# Side-chain changes in a minibinder against Helicobacter acyl carrier protein

The target, Helicobacter acyl carrier protein: MENTIEKRIYRILSSVLDMCVDESTHICMENCEQWSSLAHIDIVMSVEEEFGICFKESDLASIVSQESLILKVQEILSHNKKAL

The starting 94-residue minibinder: SMEEAMRRFRAQLGGIRETPRTRRLYIEIIRRLARFAGIPVSVEELRRLSFDELADIIVELFARIFRRQYSDPAIAVDKLQVFGNEFIGIARAQ

A model of the two together, with the target as the first chain:
């Protein structure tokens, strides 16, 4: 089972951006033309569906790279666990 | 309600000036939303549609996706508003 948070996010990014995304690619909206404003909508919607989470509207502006996306997802999922 | 949110979103799209750029943008978001929803679309068929027809499809696809994804209607309405506003911002910047 290969379903770490990071690997699931890489799969989503690879699919939406039509490229190979992994821990070595370090892509962001500034360095990746494929990661347009339209792709950003697609990525955010896909991640919300994949993980069953809701990003706050204020979170959308901070999600600009594969690293910031991973960290925000980890933060939300970790917070949801602590609410047990 | 979702119907009210859809009406407001549609009205905002109706305020966008039709240009080659905004027309391409509408077709591209439809392609992405349709793929997300698992609905086949033809770009050639979309290119034949009026700007108003494209706008109708955009609103319907966003609403369909969020109704499916969120069982709480209030959350689905909120998501339509958030992502609709994001798309409107992109379209206005064209």
């Amino acid at each position: 089972m290969e379903n770490t948070i990071e690997k699931r996010i890489y799969r989503i990014l690879s699919s939406v951006l039509d490229m190979c995304v992994d821990e070595s690619t370090h892509i962001c909206m500034e360095n990746c033309e494929q990661w347009s404003s339209l792709a950003h909508i697609d990525i955010v919607m896909s991640v919300e569906e994949e993980f069953g989470i809701c990003f706050k509207e204020s979170d959308l502006a901070s999600i600009v790279s594969q690293e910031s996306l991973i960290l925000k997802v980890q933060e939300i999922l970790s917070h949801n666990k602590k609410a047990l | 309600s979702m119907e009210e949110a859809m009406r407001r979103f549609r009205a905002q799209l109706g305020g966008i000036r039709e240009t080659p750029r905004t027309r391409r943008l509408y077709i591209e978001i439809i392609r992405r939303l349709a793929r997300f929803a698992g609905i086949p679309v033809s770009v050639e068929e979309l290119r034949r549609l009026s700007f108003d027809e494209l706008a109708d499809i955009i609103v319907e696809l966003f609403a369909r996706i969020f109704r499916r994804q969120y069982s709480d209607p209030a959350i689905a309405v909120d998501k339509l508003q958030v992502f609709g506003n994001e798309f409107i911002g992109i379209a206005r910047a064209q």

The site is largely helical, with the target's hydrophobic Leu38, Ile41, Val44 and Met45 lying among acidic Asp42, Glu48, Glu49 and Glu57. The binder meets it with helices 2, 4 and 5. All structures and binding effects here come from computation, not measurement.

Each round mutates the best design so far, called the reference. Mutated residues always belong to the binder, and the partners they touch to the target.

## Round 1: Phe83→Tyr

Phe83, in helix 5, rests against target Val44, Met45 and Glu48. With tyrosine in its place, predicted binding improves, and the variant becomes the reference. Tyr83 keeps those contacts, reaches Leu60 and hydrogen-bonds to Glu48, which loses its bond to binder Tyr70. The hydroxyl probably suits a spot where hydrophobic surface meets a carboxylate.

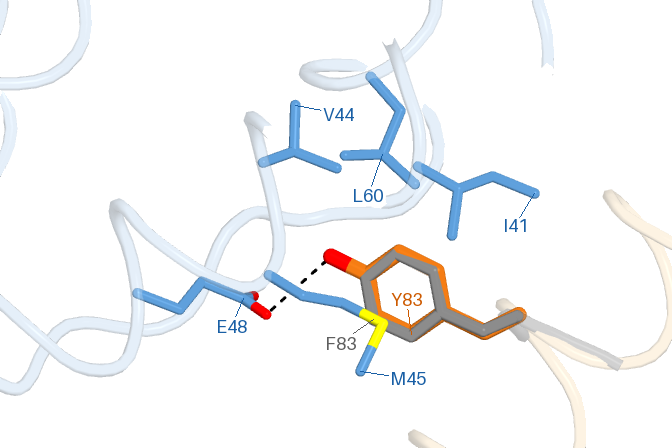
Phe83→Tyr near target Val44, Met45, Glu48 and Leu60, with the old side chain gray, the new one orange and target residues blue. Dashes in these pictures mark polar contacts in a single prediction; the description keeps to bonds found in a majority of the models.

## Round 2: Ile29→Leu and Ile75→Glu

Ile29 in helix 2 contacts target Leu38, while Ile75 in helix 5 grazes Cys54. With both mutations, the binder likely ranks below the reference. Leu29 still meets Leu38, and Glu75 finds no lasting partner. Altered packing or added negative charge near an acidic target could be responsible.

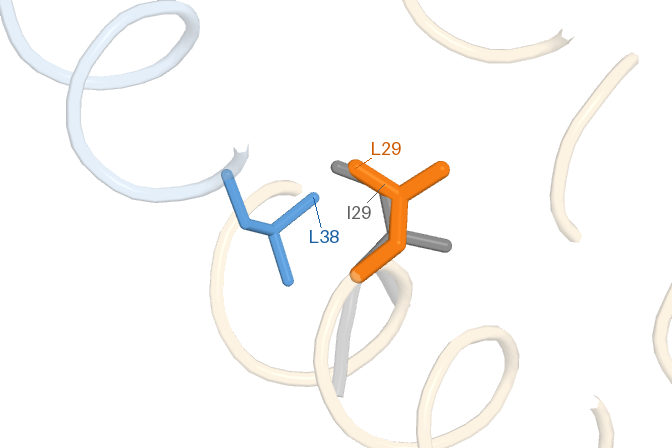
Ile29→Leu beside target Leu38.

## Round 3: Val82→Asn

Val82, in helix 5, lies against target Glu57. Asparagine here seems to diminish predicted affinity. Asn82 hardly reaches Glu57, so lost packing may be the cost, even though binder Glu86 no longer sits near that like charge.

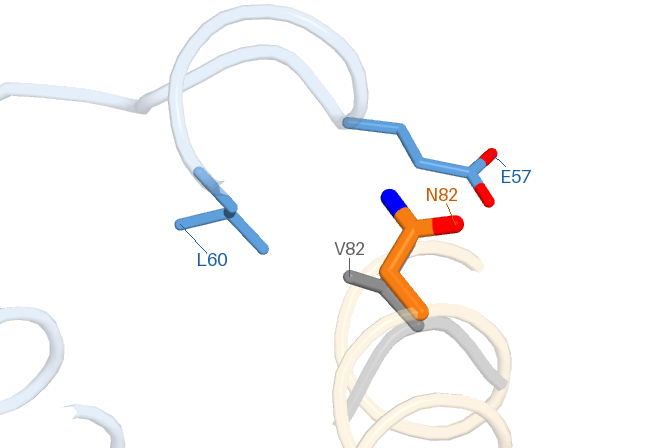
Val82→Asn with target Glu57 and Leu60.

## Round 4: Arg68→Tyr

Arg68, in helix 4, only brushes target Glu49. On mutation to tyrosine, modelled binding suffers. Tyr68 makes no stable contact, and binder Val82 parts from target Glu57. The arginine may supply electrostatic attraction without close packing.

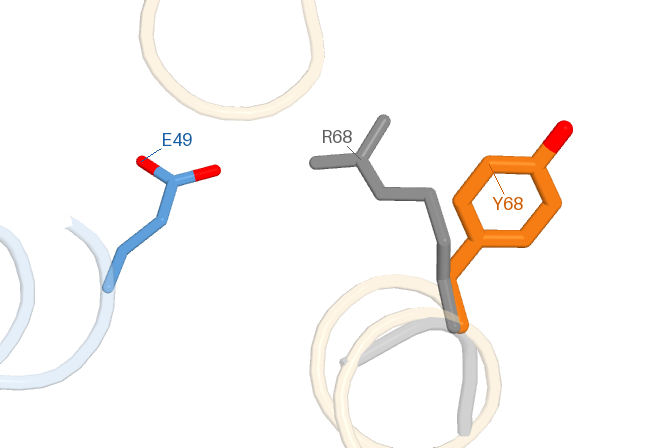
Arg68→Tyr with target Glu49.

## Round 5: Ala37→Leu

Ala37, in helix 2, has no consistent contact with the target. With leucine, the binder likely ranks alongside the reference, which is retained. Leu37 also finds no partner, so its extra bulk apparently goes unused.

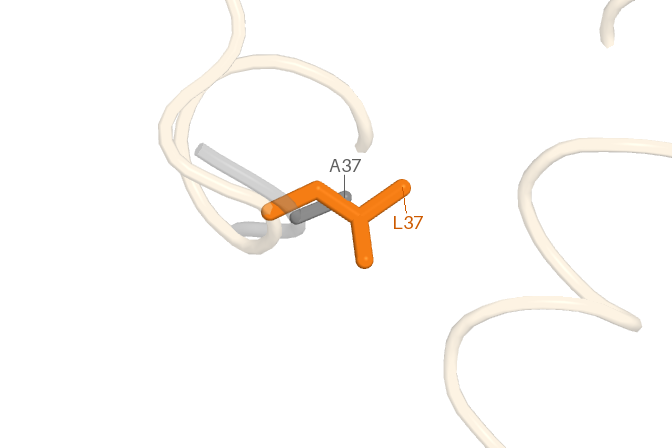
Ala37→Leu, with no target residue near enough to draw.

## Round 6: Ile75→Met

Ile75 sits in helix 5, just within reach of target Cys54. Methionine seems to leave computed affinity intact and is not carried forward. Met75 settles against Cys54, but this closer contact appears to add little.

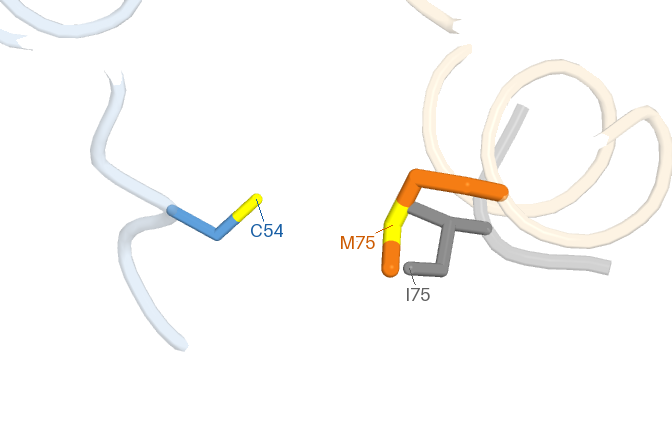
Ile75→Met beside target Cys54.

## Round 7: Gln69→Trp

Gln69, in helix 4, leans on target Glu49. With tryptophan, predicted binding suffers. Trp69 touches Met45 as well as Glu49, but binder Arg32 loses target Ala39 and binder Phe36 loses Glu49. The large indole may disturb neighbouring packing.

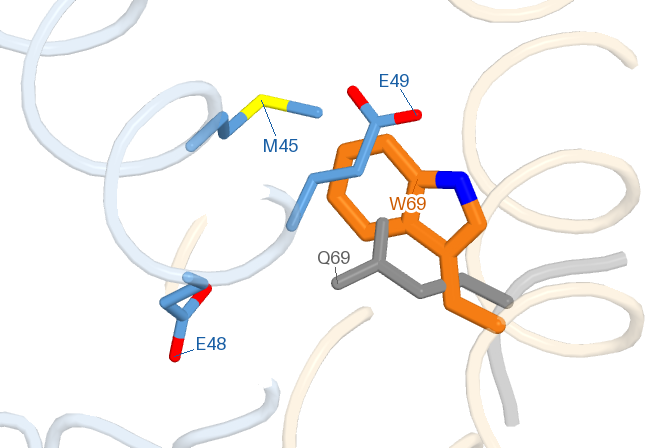
Gln69→Trp with target Met45, Glu48 and Glu49.

## Round 8: Arg32→Tyr and Phe36→Lys

In helix 2, Arg32 touches target Leu38 and Ala39 and forms a salt bridge with Asp42, while Phe36 covers Met45, Ser46 and Glu49. The double mutant likely ranks below the reference as a binder.

Tyr32 hydrogen-bonds to the side chain and backbone of Asp42 and touches Met45. Lys36 contacts Met45 and pairs with Glu49, while binder Ile65 leaves Met45. Losing the arginine's salt bridge is a plausible cause, though the mutations are not separated.

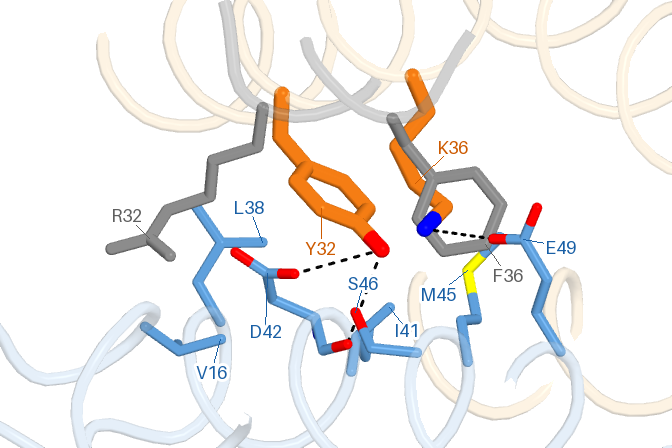
Arg32→Tyr and Phe36→Lys around target Leu38, Asp42, Met45, Ser46 and Glu49.

## Round 9: Lys79→Tyr and Tyr83→Glu

In helix 5, Lys79 forms a salt bridge with target Glu48, touches Cys54 and hydrogen-bonds to the Phe55 backbone. Tyr83 bonds to Glu48 and contacts Val44, Met45 and Leu60. Replacing both seems to diminish predicted affinity sharply.

The variant cannot be placed reliably on the target, so its contacts are unknown. Removing a positive charge and exchanging an aromatic ring for an acid beside Glu48 probably combines repulsion with lost packing.

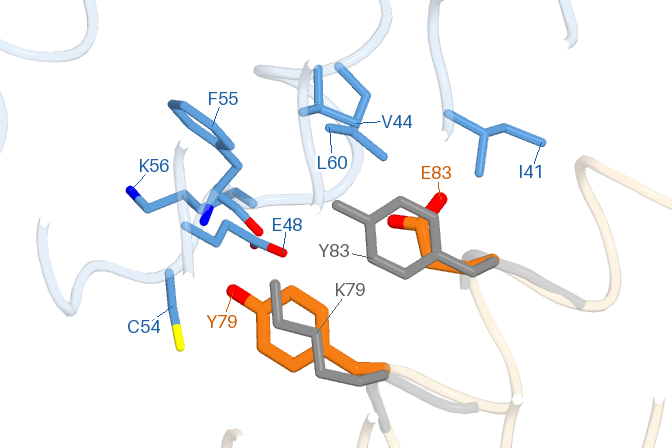
Lys79→Tyr and Tyr83→Glu, overlaid on the earlier design's pose, near target Val44, Glu48, Cys54 and Phe55.

## Round 10: Phe36→Lys and Lys79→Arg

Phe36 in helix 2 spans target Met45, Ser46 and Glu49, and Lys79 in helix 5 engages Glu48, Cys54 and Phe55. With these mutations, computed binding improves, and both join Tyr83 in the new reference.

Lys36 stays against Met45, forms a salt bridge with Asp42 and hydrogen-bonds to Ser46 and the Asp42 backbone. Arg79 preserves the lysine's interactions and adds packing against Glu48. Binder Asn85 gains a hydrogen bond to target Glu57, while binder Arg35 loses its bridge to Asp42 and Tyr83 leaves Leu60.

Long cationic side chains plausibly suit this surface by offering both packing and charge, but neither mutation can be credited alone. Lys36 also appears in round 8, which casts suspicion on Tyr32 there.

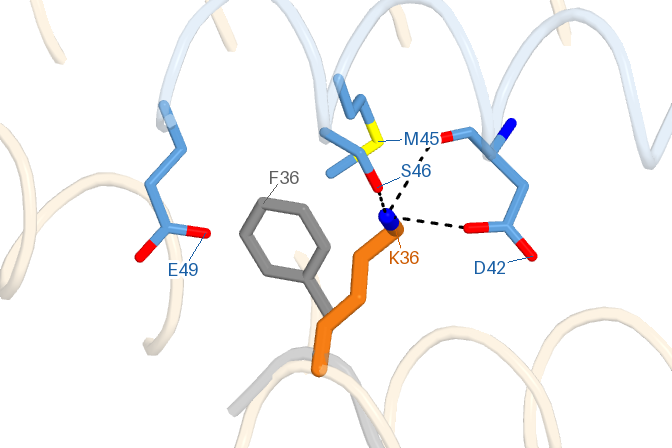
Phe36→Lys with target Asp42, Met45, Ser46 and Glu49.

## Round 11: Ile65→Met and Ile90→Pro

Ile65 in helix 4 touches target Met45, and Ile90 in helix 5 covers Ser37, Leu38 and Ile41. With both replaced, the binder likely ranks far below the reference. Met65 retains Met45, but Pro90 reaches only Ser37, and binder Lys36 and Arg79 lose some packing. Proline, which tends to disrupt helices, is the likelier cause, although it is not tested alone.

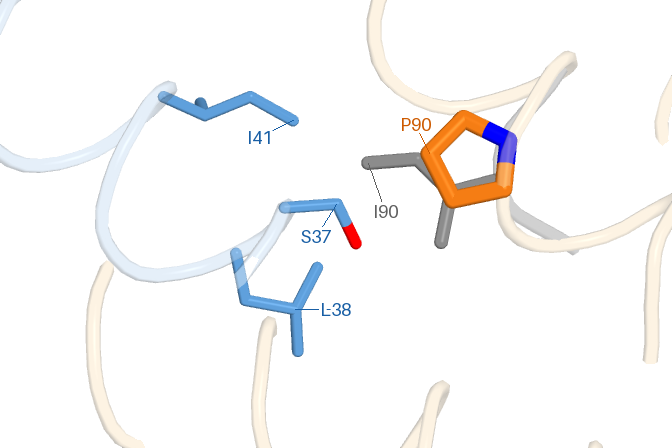
Ile90→Pro with target Ser37, Leu38 and Ile41.

## Round 12: Ile29→His

Ile29, in helix 2, abuts target Leu38. Histidine seems to leave predicted affinity intact, and the reference stands. His29 reaches both Leu38 and Ile41 while binder Ile90 loses Leu38, so gain and loss may cancel.

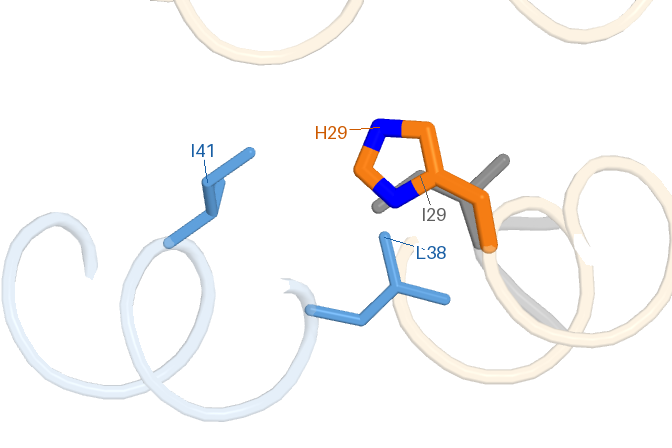
Ile29→His beside target Leu38 and Ile41.

## Round 13: Lys36→Arg and Gln69→Arg

Lys36 in helix 2 engages target Asp42, Met45 and Ser46, and Gln69 in helix 4 meets Glu49. With arginine at both positions, modelled binding is essentially unaffected, and neither is kept. Arg36 holds the same partners and adds a salt bridge to Glu49, which Arg69 also touches. Binder Ile65 loses target Met45, perhaps offsetting the added attraction.

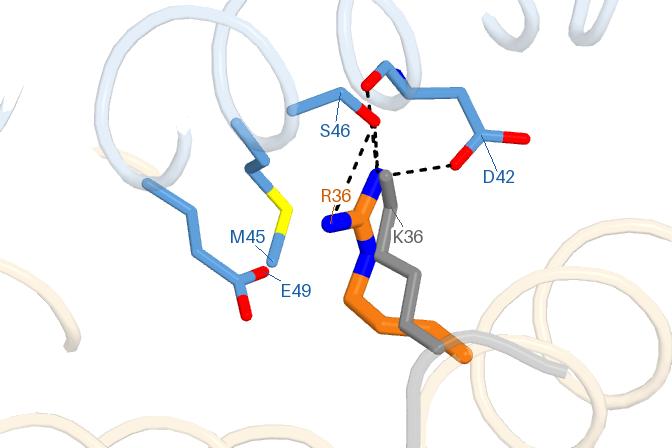
Lys36→Arg with target Asp42, Met45, Ser46 and Glu49.

## Round 14: Arg32→Tyr and Glu86→Leu

Arg32 in helix 2 contacts target Leu38 and Ala39 and pairs with Asp42. Glu86 in helix 5 rests on Ile41 and Leu60, close to the like charge of Glu57. This variant likely ranks below the reference as a binder.

Tyr32 hydrogen-bonds to Asp42, Leu86 keeps only Ile41, and binder Lys36 switches its salt bridge from Asp42 to Glu49. As in round 8, weaker charge pairing at Asp42 is a reasonable explanation, though Leu86 may contribute.

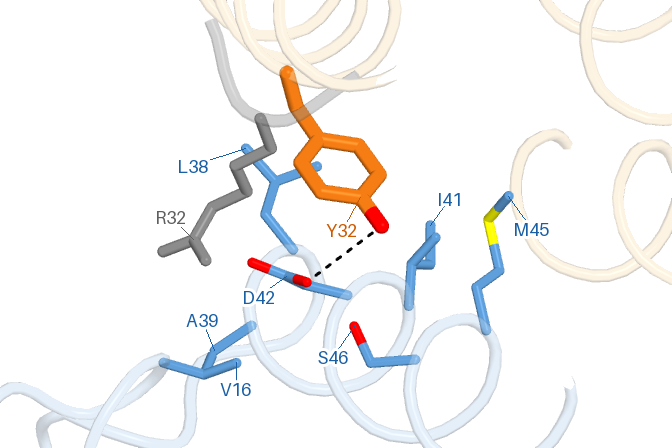
Arg32→Tyr near target Leu38, Ala39, Asp42 and Met45.

## Round 15: Phe87→Asp

Phe87, in helix 5, presses against target Leu38. Aspartate seems to diminish computed affinity greatly. Asp87 holds no stable contact and the binder shifts, so that its Leu13 and Tyr26 meet Leu38 while its Glu28 and Arg32 let go. A short, charged side chain probably cannot sustain the hydrophobic cluster around Leu38.

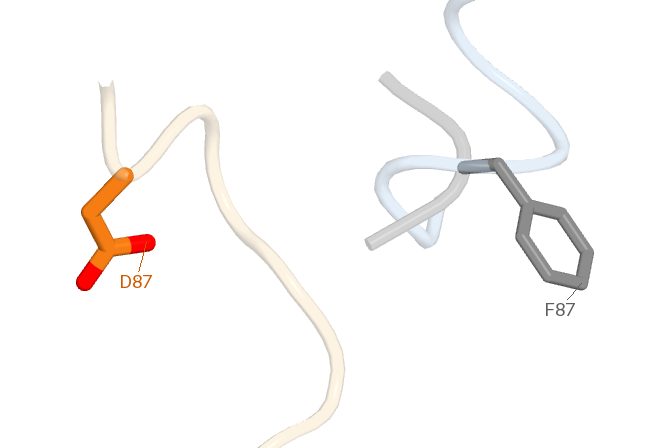
Phe87→Asp, with the old binder overlaid on the new pose and no target residue near enough to draw.

## Round 16: Glu86→Gln

Glu86, in helix 5, contacts target Ile41 and Leu60 near acidic Glu57. With glutamine, predicted binding is about the same, and the reference is retained. Gln86 preserves the packing and removes the like-charge pairing, suggesting that this repulsion costs little.

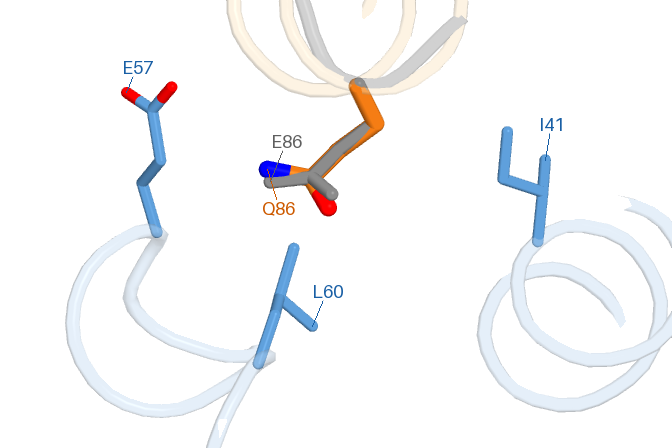
Glu86→Gln with target Ile41, Glu57 and Leu60.

## The final design: Phe36→Lys, Lys79→Arg and Phe83→Tyr

The best design overall comes from round 10. It is predicted to bind far better than the start, and its interface is modelled with confidence.

Its sequence: SMEEAMRRFRAQLGGIRETPRTRRLYIEIIRRLARKAGIPVSVEELRRLSFDELADIIVELFARIFRRQYSDPAIAVDRLQVYGNEFIGIARAQ

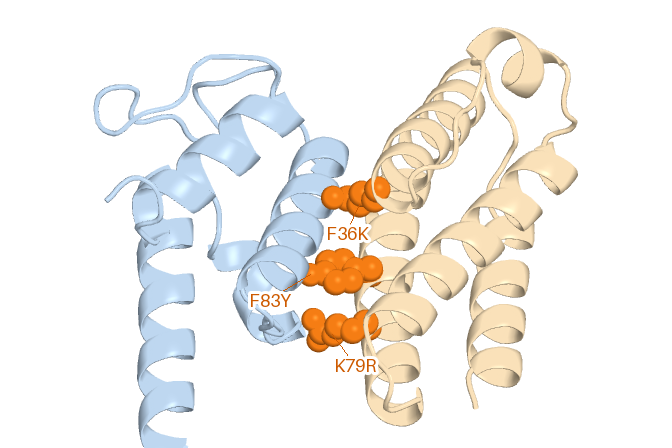
The final complex, with the target pale blue, the binder pale orange and side chains that differ from the start as orange spheres.

The predictions favor a hydrophobic centre flanked by partners for the target's acids. Binder Leu25, Ile29, Phe87 and Ile90 surround target Leu38, while binder Leu33, Phe62, Ile65 and Phe66 cover Met45. At binder position 83, tyrosine combines aromatic packing with a hydrogen bond to target Glu48, and is the only gain traced to a single mutation. Long positive side chains are favored at binder positions 32 and 36, facing Asp42, and at 79, facing Glu48, although that evidence comes from paired mutations.

The predictions also favor keeping binder Arg68 and Val82. They argue against aspartate at 87 and tryptophan at 69 and, less directly, against an acid at 83, proline at 90 and tyrosine at 32 or 79. Extra contact alone, as at position 75, brings no expected gain.